Review of antibody variants against bacterial glutaredoxin

The starting design was an antibody Fv that sat against a bacterial glutaredoxin, using loops from both its heavy and light chains. All structures here were computed, and each change in binding is a prediction rather than a measurement.

Target sequence: MSPLLCYTGEFLVPRIKLYTTKSCPFCIAAKNLLKINNLRFEEIDLTSRAELRLEISTKYNWRTVPLIIIDDKFIGGFDELNRLNNEGRLV

Starting design: VH: QVQLVQSGAEVKKPGASVKVSCKASGYSFIDPDTNWMRQAPGQGLEWMGWIDDNSGKTTYADKFQGRVTFTLDTSISTAYMELSRLRSDDTAVYYCARRQEDMSLINFAKWGQGTLVTVSS VL: DVVMTQSPLSLPVTLGQPASISCRSSQSLNKYNVFNYLHWYLQKPGQSPQLLIYLASLRHWGVPDRFSGSGSGTDFTLKISRVEAEDVGVYYCMQSLQLPPTFGQGTKLEIK

Structure prediction before any mutation:
Amino acid sequence: MSPLLCYTGEFLVPRIKLYTTKSCPFCIAAKNLLKINNLRFEEIDLTSRAELRLEISTKYNWRTVPLIIIDDKFIGGFDELNRLNNEGRLV
Amino acid sequence: QVQLVQSGAEVKKPGASVKVSCKASGYSFIDPDTNWMRQAPGQGLEWMGWIDDNSGKTTYADKFQGRVTFTLDTSISTAYMELSRLRSDDTAVYYCARRQEDMSLINFAKWGQGTLVTVSS
Amino acid sequence: DVVMTQSPLSLPVTLGQPASISCRSSQSLNKYNVFNYLHWYLQKPGQSPQLLIYLASLRHWGVPDRFSGSGSGTDFTLKISRVEAEDVGVYYCMQSLQLPPTFGQGTKLEIK
């Protein structure tokens, strides 16, 4: 675990987590959406990590990328993220 | 690398049914939908529907609703398309295809070799 | 259903010269103001279709860079910068924004 997690009692892991692969256009779009909203996120690149990808896909019953977690809740992919943004529920 | 191998050519009479198999071989991270297309001689491509390889849920194109059935045998990595009450205008090459594995996108990245079904008296 | 219209339907090209194929959809294929759900396939003689371009402009793995796609909304173009003998076949555009996915009529590319 990162040694930075406990310094202030703050939660040091960003509330938003994205599972991605390299060159995925929907993953790029998801990251851009979050950056435009000044939202921090942890990116977990699944490229060339077949066992982890299978594990994560099975855990969330979700087979594609991006796979997006907000506040420890699985929300889906880019479609769902974009919908939250349009509804003013992302920030 | 995933390969899709289909069953051989079929000759049928009008009113009969045909069942085409599509066997997936090789390793895939994710088992996506199995899509079915057909191509009448000298014609373009027509989507018939898909089956979700995970849940077994099916979506049929309206044109084929009531005549087509998609099934799976996951123990042998094989999908099936059955078309009933065949007519002469069902003569076509039938293809199975899979979408690009890592995206929620219908862009048929992998195709079977095709199965010619001929319907004639 | 979304109607996809290709032109030309027949495209004789001199070897080594550029080729351009147009595809027009009856409805916008744009989603999120970012993505156009338009894909290009090549069906070589006696073969299954193969994916060339997806989301209007992205080259599928293994496709030579002489193939490029462009366009947005309802108007799309596939270009081949220098036609080779192996490029002969029928080119199809396909939309996948709305079910059912629908294909253009095809453009037969031949070496003249």

Binder residues carry the prefix H: (heavy) or L: (light), and target residues have none. Numbering runs sequentially along each chain.

The interface centred on a hydrophobic patch of target helix at P25 and F26. H:M103 and H:L105 covered it from CDR-H3, joined by L:F35, L:Y37, L:Y54, L:L55 and L:L58. On one flank, L:K31 and L:Y32 of CDR-L1 met the helix bearing F78, D79 and N82. On the other, CDR-H1 lay against R53 and R63, with CDR-H2 also reaching R63. H:D102 hydrogen-bonded to T21 and paired backbone to backbone with V65, while H:S104 rested on T64.

Candidate 1 combined H:F29->D with L:K31->Y. The phenylalanine had rested against R53, and the lysine had formed a salt bridge with D79. The pair was predicted to weaken binding greatly, and the start remained the running best. No reliable pose emerged. Losing both aromatic packing and a charge pair is a plausible cause, but the two effects could not be separated.

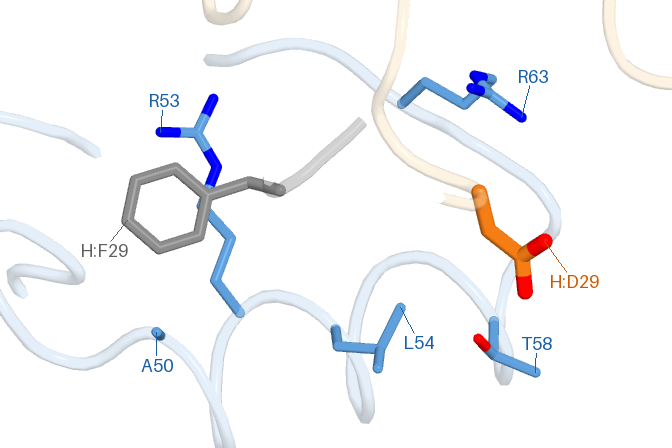
H:F29->D overlaid on the earlier pose near R53, L54 and R63, with the old side chain gray, the new one orange and target residues blue. In every panel, a dashed line is a polar contact in that particular model; the text goes by what most predictions agree on, which may be fewer bonds.

Candidate 2 paired H:I30->Q with L:K31->Y, replacing an isoleucine that lay against R63 and the lysine that bridged to D79. Predicted binding weakened sharply, and the binder could not be placed with confidence. The tyrosine shared with candidate 1 is a natural suspect, being bulky and lacking the charge that complemented D79, although it was never tried alone.

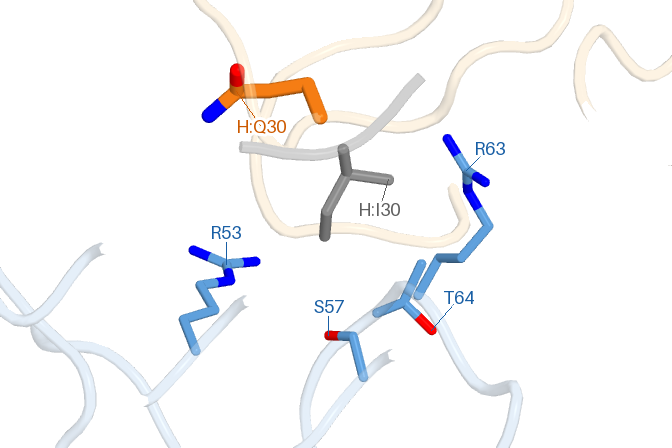
H:I30->Q overlaid on the earlier pose, with R53, S57, R63 and T64.

Candidate 3 carried H:S104->H and L:F35->V. The serine had touched T64, and the phenylalanine had spanned P25, F26 and A29. These mutations were predicted to weaken binding and were dropped. The pose was too uncertain to assign contacts. Valine may have been too small to cover the patch, or histidine may have fitted poorly beside T64.

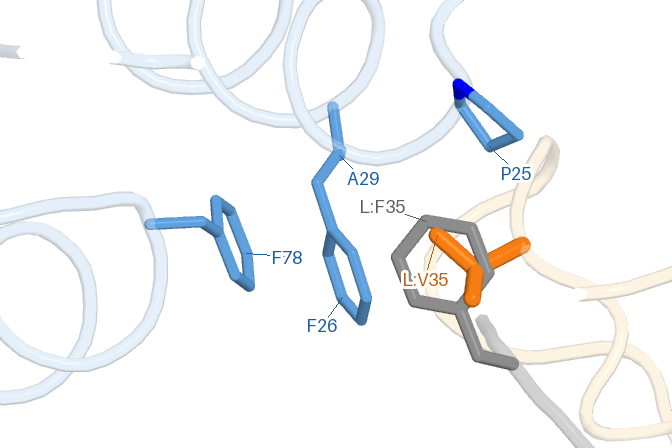
L:F35->V beside P25, F26, A29 and F78.

Candidate 4 introduced H:E101->P and L:Y32->V. The glutamate had only grazed R53 and R63, whereas the tyrosine had lain across F78, D79 and N82 and hydrogen-bonded to D79. Predicted binding was essentially unchanged, so the running best stayed. Proline remained just as peripheral, valine merely brushed F78 and N82, and H:I30 lost its packing against R63. The contacts do not explain why these losses cost so little.

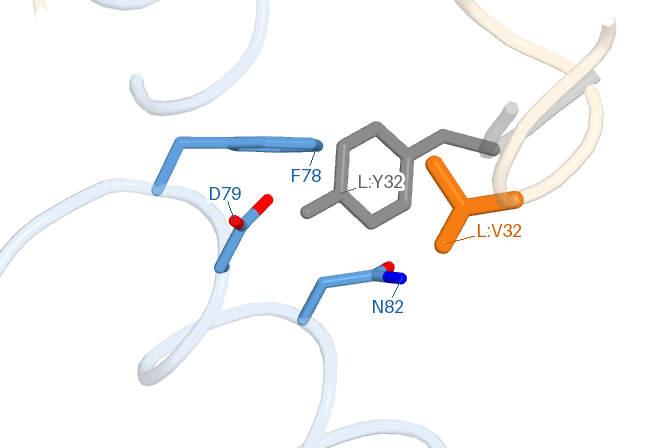
L:Y32->V facing F78, D79 and N82.

Candidate 5 made H:N54->Q and H:L105->Y, at positions that had packed against R63 and F26 respectively. The prediction was for weaker binding, and neither mutation was kept. Glutamine scarcely reached R63, while tyrosine stayed on F26. Elsewhere, H:D102 gained a salt bridge with R53 and H:M103 lost its packing on F26. The larger ring may have crowded the methionine, though the looser R63 contact could also have contributed.

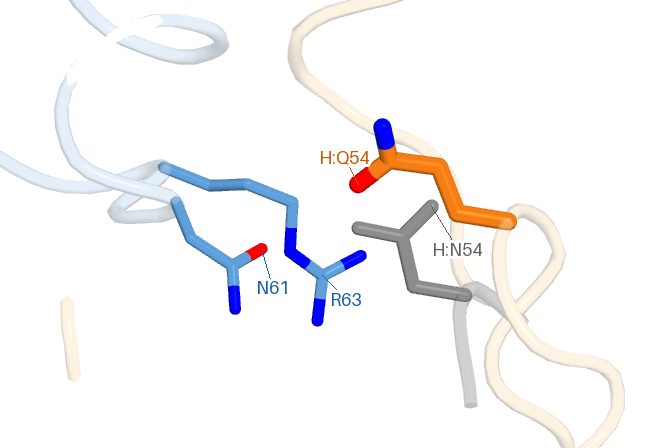
H:N54->Q near N61 and R63.

Candidate 6 changed two neighbours in CDR-H1, H:F29->Y and H:I30->L, which had touched R53 and R63 respectively. Together they were predicted to strengthen binding, and this became the running best. Tyrosine now lay against L54, and leucine reached both R53 and R63. The loop may have fitted better over L54 and the nonpolar stems of the arginines, but neither mutation can be credited alone.

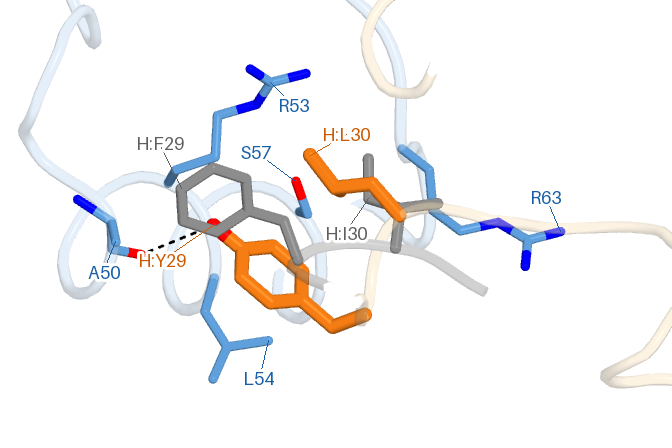
H:F29->Y and H:I30->L near R53, L54 and R63, with the old binder overlaid on the new pose.

Candidate 7 combined L:Y32->E with L:F35->Y. The first position had engaged F78, D79 and N82, and the second P25, F26 and A29. Binding was predicted to weaken severely relative to candidate 6, and no dependable pose was found. Glutamate may have been repelled by D79, and the added hydroxyl may have been costly to bury against the hydrophobic patch.

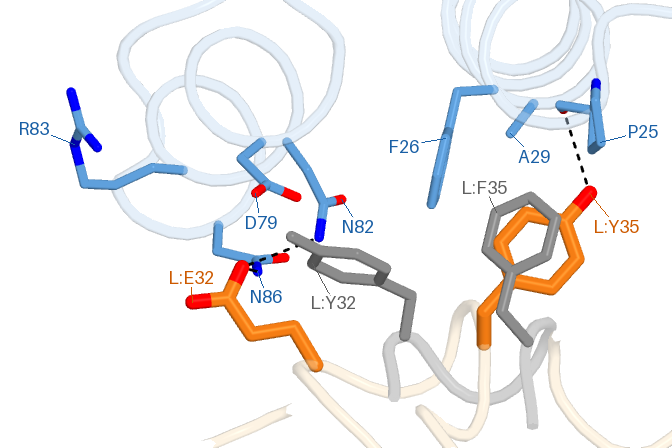
L:F35->Y and L:Y32->E with P25, F26, A29, D79 and N82.

Candidate 8 made the single mutation H:S104->I, where serine had rested on T64. It was predicted to weaken binding and was set aside. Isoleucine kept T64 and also reached W62, so extra contact brought no benefit. A branched, nonpolar side chain probably suited this spot less well than a small polar one.

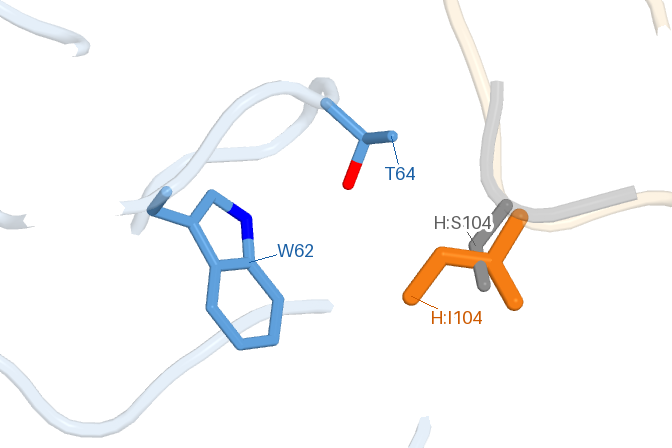
H:S104->I beside W62 and T64.

Candidate 9 carried L:Y32->R and L:L55->F. The tyrosine had covered F78, D79 and N82, and the leucine, in CDR-L2, had met P25 and F26. A large weakening of binding was predicted, with no trustworthy pose. Arginine could in principle have paired with D79, but any such gain was outweighed, perhaps because phenylalanine overfilled the space beside P25.

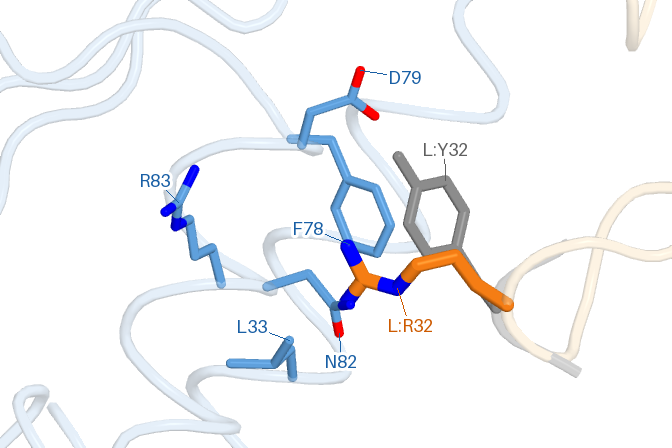
L:Y32->R overlaid on the earlier pose near F78, D79, N82 and R83.

Candidate 10 shortened two side chains through H:N54->S and L:K31->A. In the running best, these had only skimmed R63 and D79 respectively. Predicted binding weakened greatly, leaving candidate 6 in place. Serine still skimmed R63, and alanine made no lasting contact. L:F35 gained packing on F78, but H:Y29 lost it on L54, H:L30 on R63 and L:Y32 on N82. Changes on both flanks suggest that the whole binder shifted, possibly because the lysine's attraction to D79 had helped orient it.

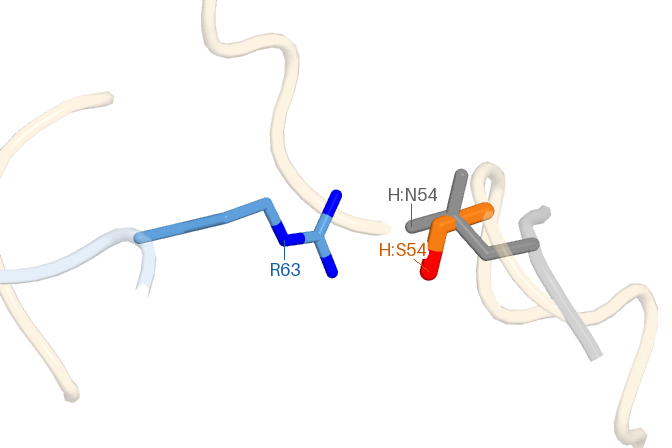
H:N54->S next to R63.

Candidate 11 tested H:S104->M alone, again replacing the serine on T64. This mutation was predicted to weaken binding and was not retained. Methionine settled against W62 instead of T64, which suggests that the long side chain overshot the serine's partner without finding an equally useful one.

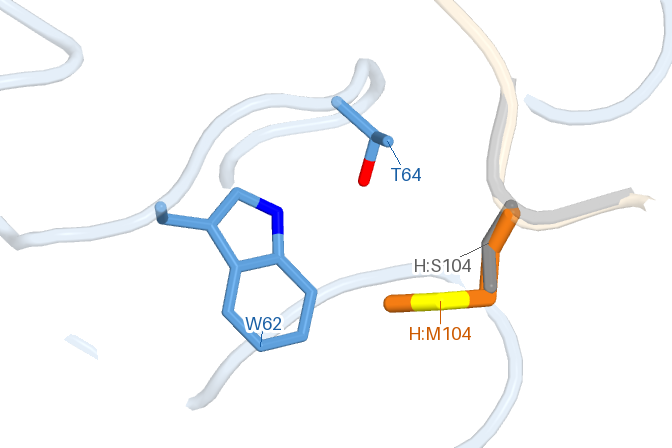
H:S104->M with W62 and T64.

Candidate 12 joined H:P32->F to H:M103->V. The proline had lightly touched R63, and the methionine had covered P25 and F26. Binding was computed to weaken substantially, and both were discarded. Phenylalanine made only glancing contact with R63, while valine held F26 but lost P25. Shorter reach at the central patch is a likely factor, although removing proline may also have loosened CDR-H1.

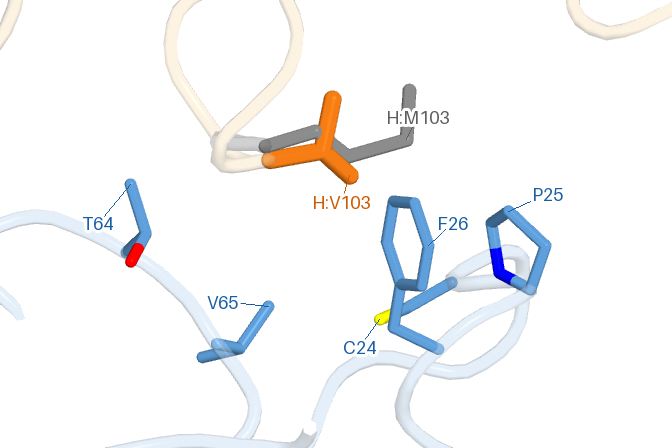
H:M103->V near C24, P25, F26, T64 and V65.

Candidate 13 made only H:S104->D, exchanging the serine that sat against T64. It was predicted to strengthen binding greatly and became the running best. Aspartate packed against T64 just as serine had, so that contact does not explain the gain. A short, negatively charged side chain may have complemented the positive charge of R53 and R63 on this side of the target, though it showed no salt bridge of its own.

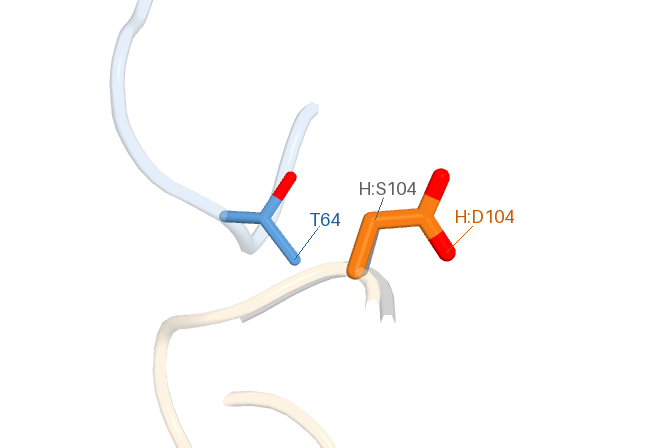
H:S104->D beside T64.

Candidate 14 combined H:D31->E with L:L55->Y. In the running best, that aspartate had just brushed R63, and the leucine had lain against P25 and F26. The pair was predicted to weaken binding sharply compared with candidate 13, and the pose was unresolved. As in candidate 9, an aromatic ring replacing L:L55 may have crowded the central patch, but both candidates carried a second mutation.

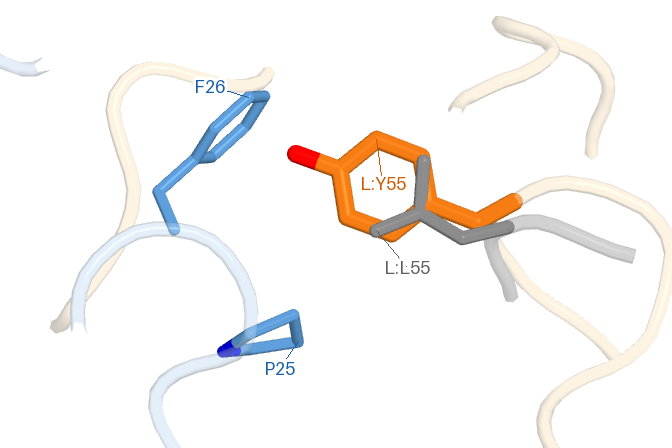
L:L55->Y facing P25 and F26.

Candidate 15 introduced H:L30->R and H:D102->L. The leucine had by then been resting on R53 and L54. The aspartate had packed and formed a salt bridge with R53, hydrogen-bonded to T21 and paired with the V65 backbone. Predicted binding stayed about level, and the running best was retained. Arginine touched L54 and hydrogen-bonded to S57, but came close to the like charge of R63. H:L102 kept the R53 packing and the backbone bond while losing the other polar links. Gains and losses may have cancelled.

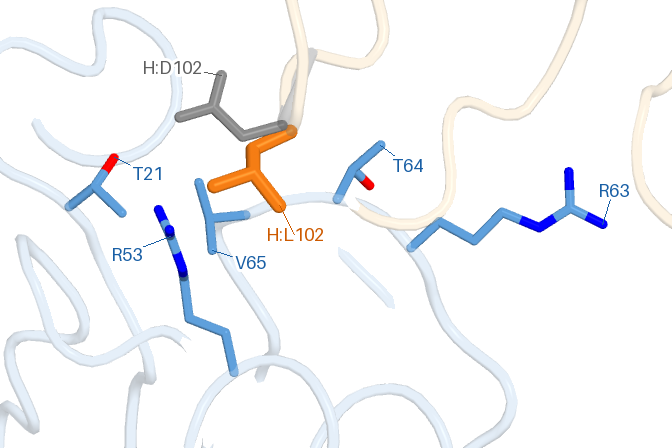
H:D102->L among T21, R53, R63, T64 and V65.

Candidate 16 paired H:M103->L with L:V34->I. The methionine had packed against P25 and F26, while the valine had made no consistent target contact. The combination was predicted to strengthen binding, and both mutations were carried forward. Leucine covered C24 as well as P25 and F26, and isoleucine just reached A29 and F78. Both may have filled out the hydrophobic interface, with their separate shares unknown.

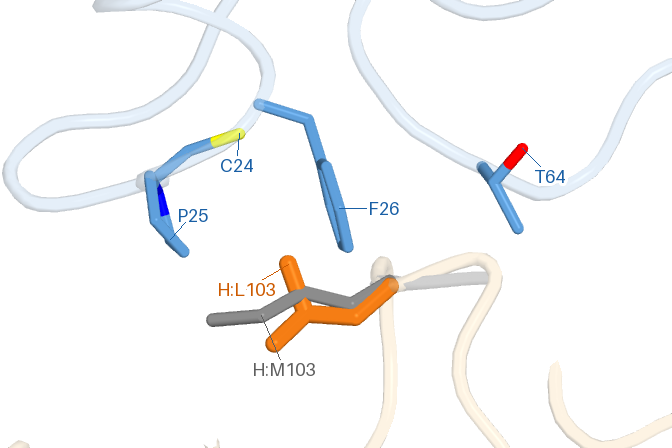
H:M103->L with C24, P25, F26 and T64.

Candidate 16 ranked best overall and was predicted to bind far more strongly than the start, with a confidently modelled interface. It carried H:F29->Y, H:I30->L, H:M103->L, H:S104->D and L:V34->I.

Final design: VH: QVQLVQSGAEVKKPGASVKVSCKASGYSYLDPDTNWMRQAPGQGLEWMGWIDDNSGKTTYADKFQGRVTFTLDTSISTAYMELSRLRSDDTAVYYCARRQEDLDLINFAKWGQGTLVTVSS VL: DVVMTQSPLSLPVTLGQPASISCRSSQSLNKYNIFNYLHWYLQKPGQSPQLLIYLASLRHWGVPDRFSGSGSGTDFTLKISRVEAEDVGVYYCMQSLQLPPTFGQGTKLEIK

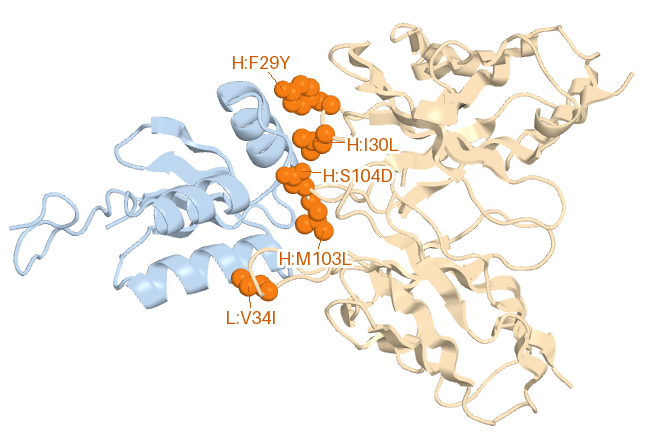
The final complex, with the target pale blue, the binder pale orange and side chains that differ from the start as orange spheres.

Against this target, the predictions favored closely fitted hydrophobic cover over C24, P25, F26 and A29. Leucines at H:103, L:55 and L:58 supplied it, together with the rings of L:F35 and L:Y37. Beside T64 they favored aspartate at H:104, the clearest preference because it was tested alone. Around R53 and R63, the best design used packing from H:L30, H:P32 and H:N54, while H:D102 bridged to R53 and bonded to the V65 backbone. L:Y32 covered F78, D79 and N82. Leucine at H:102 and valine at L:32 were each tolerated within a pair, so those side chains appeared less constrained.

The predictions disfavored isoleucine and methionine at H:104. On the less certain evidence of paired mutations, they also argued against removing the lysine facing D79, putting a charge at L:32, replacing H:N54, shrinking H:103 or L:35 to valine, and placing an aromatic ring at L:55.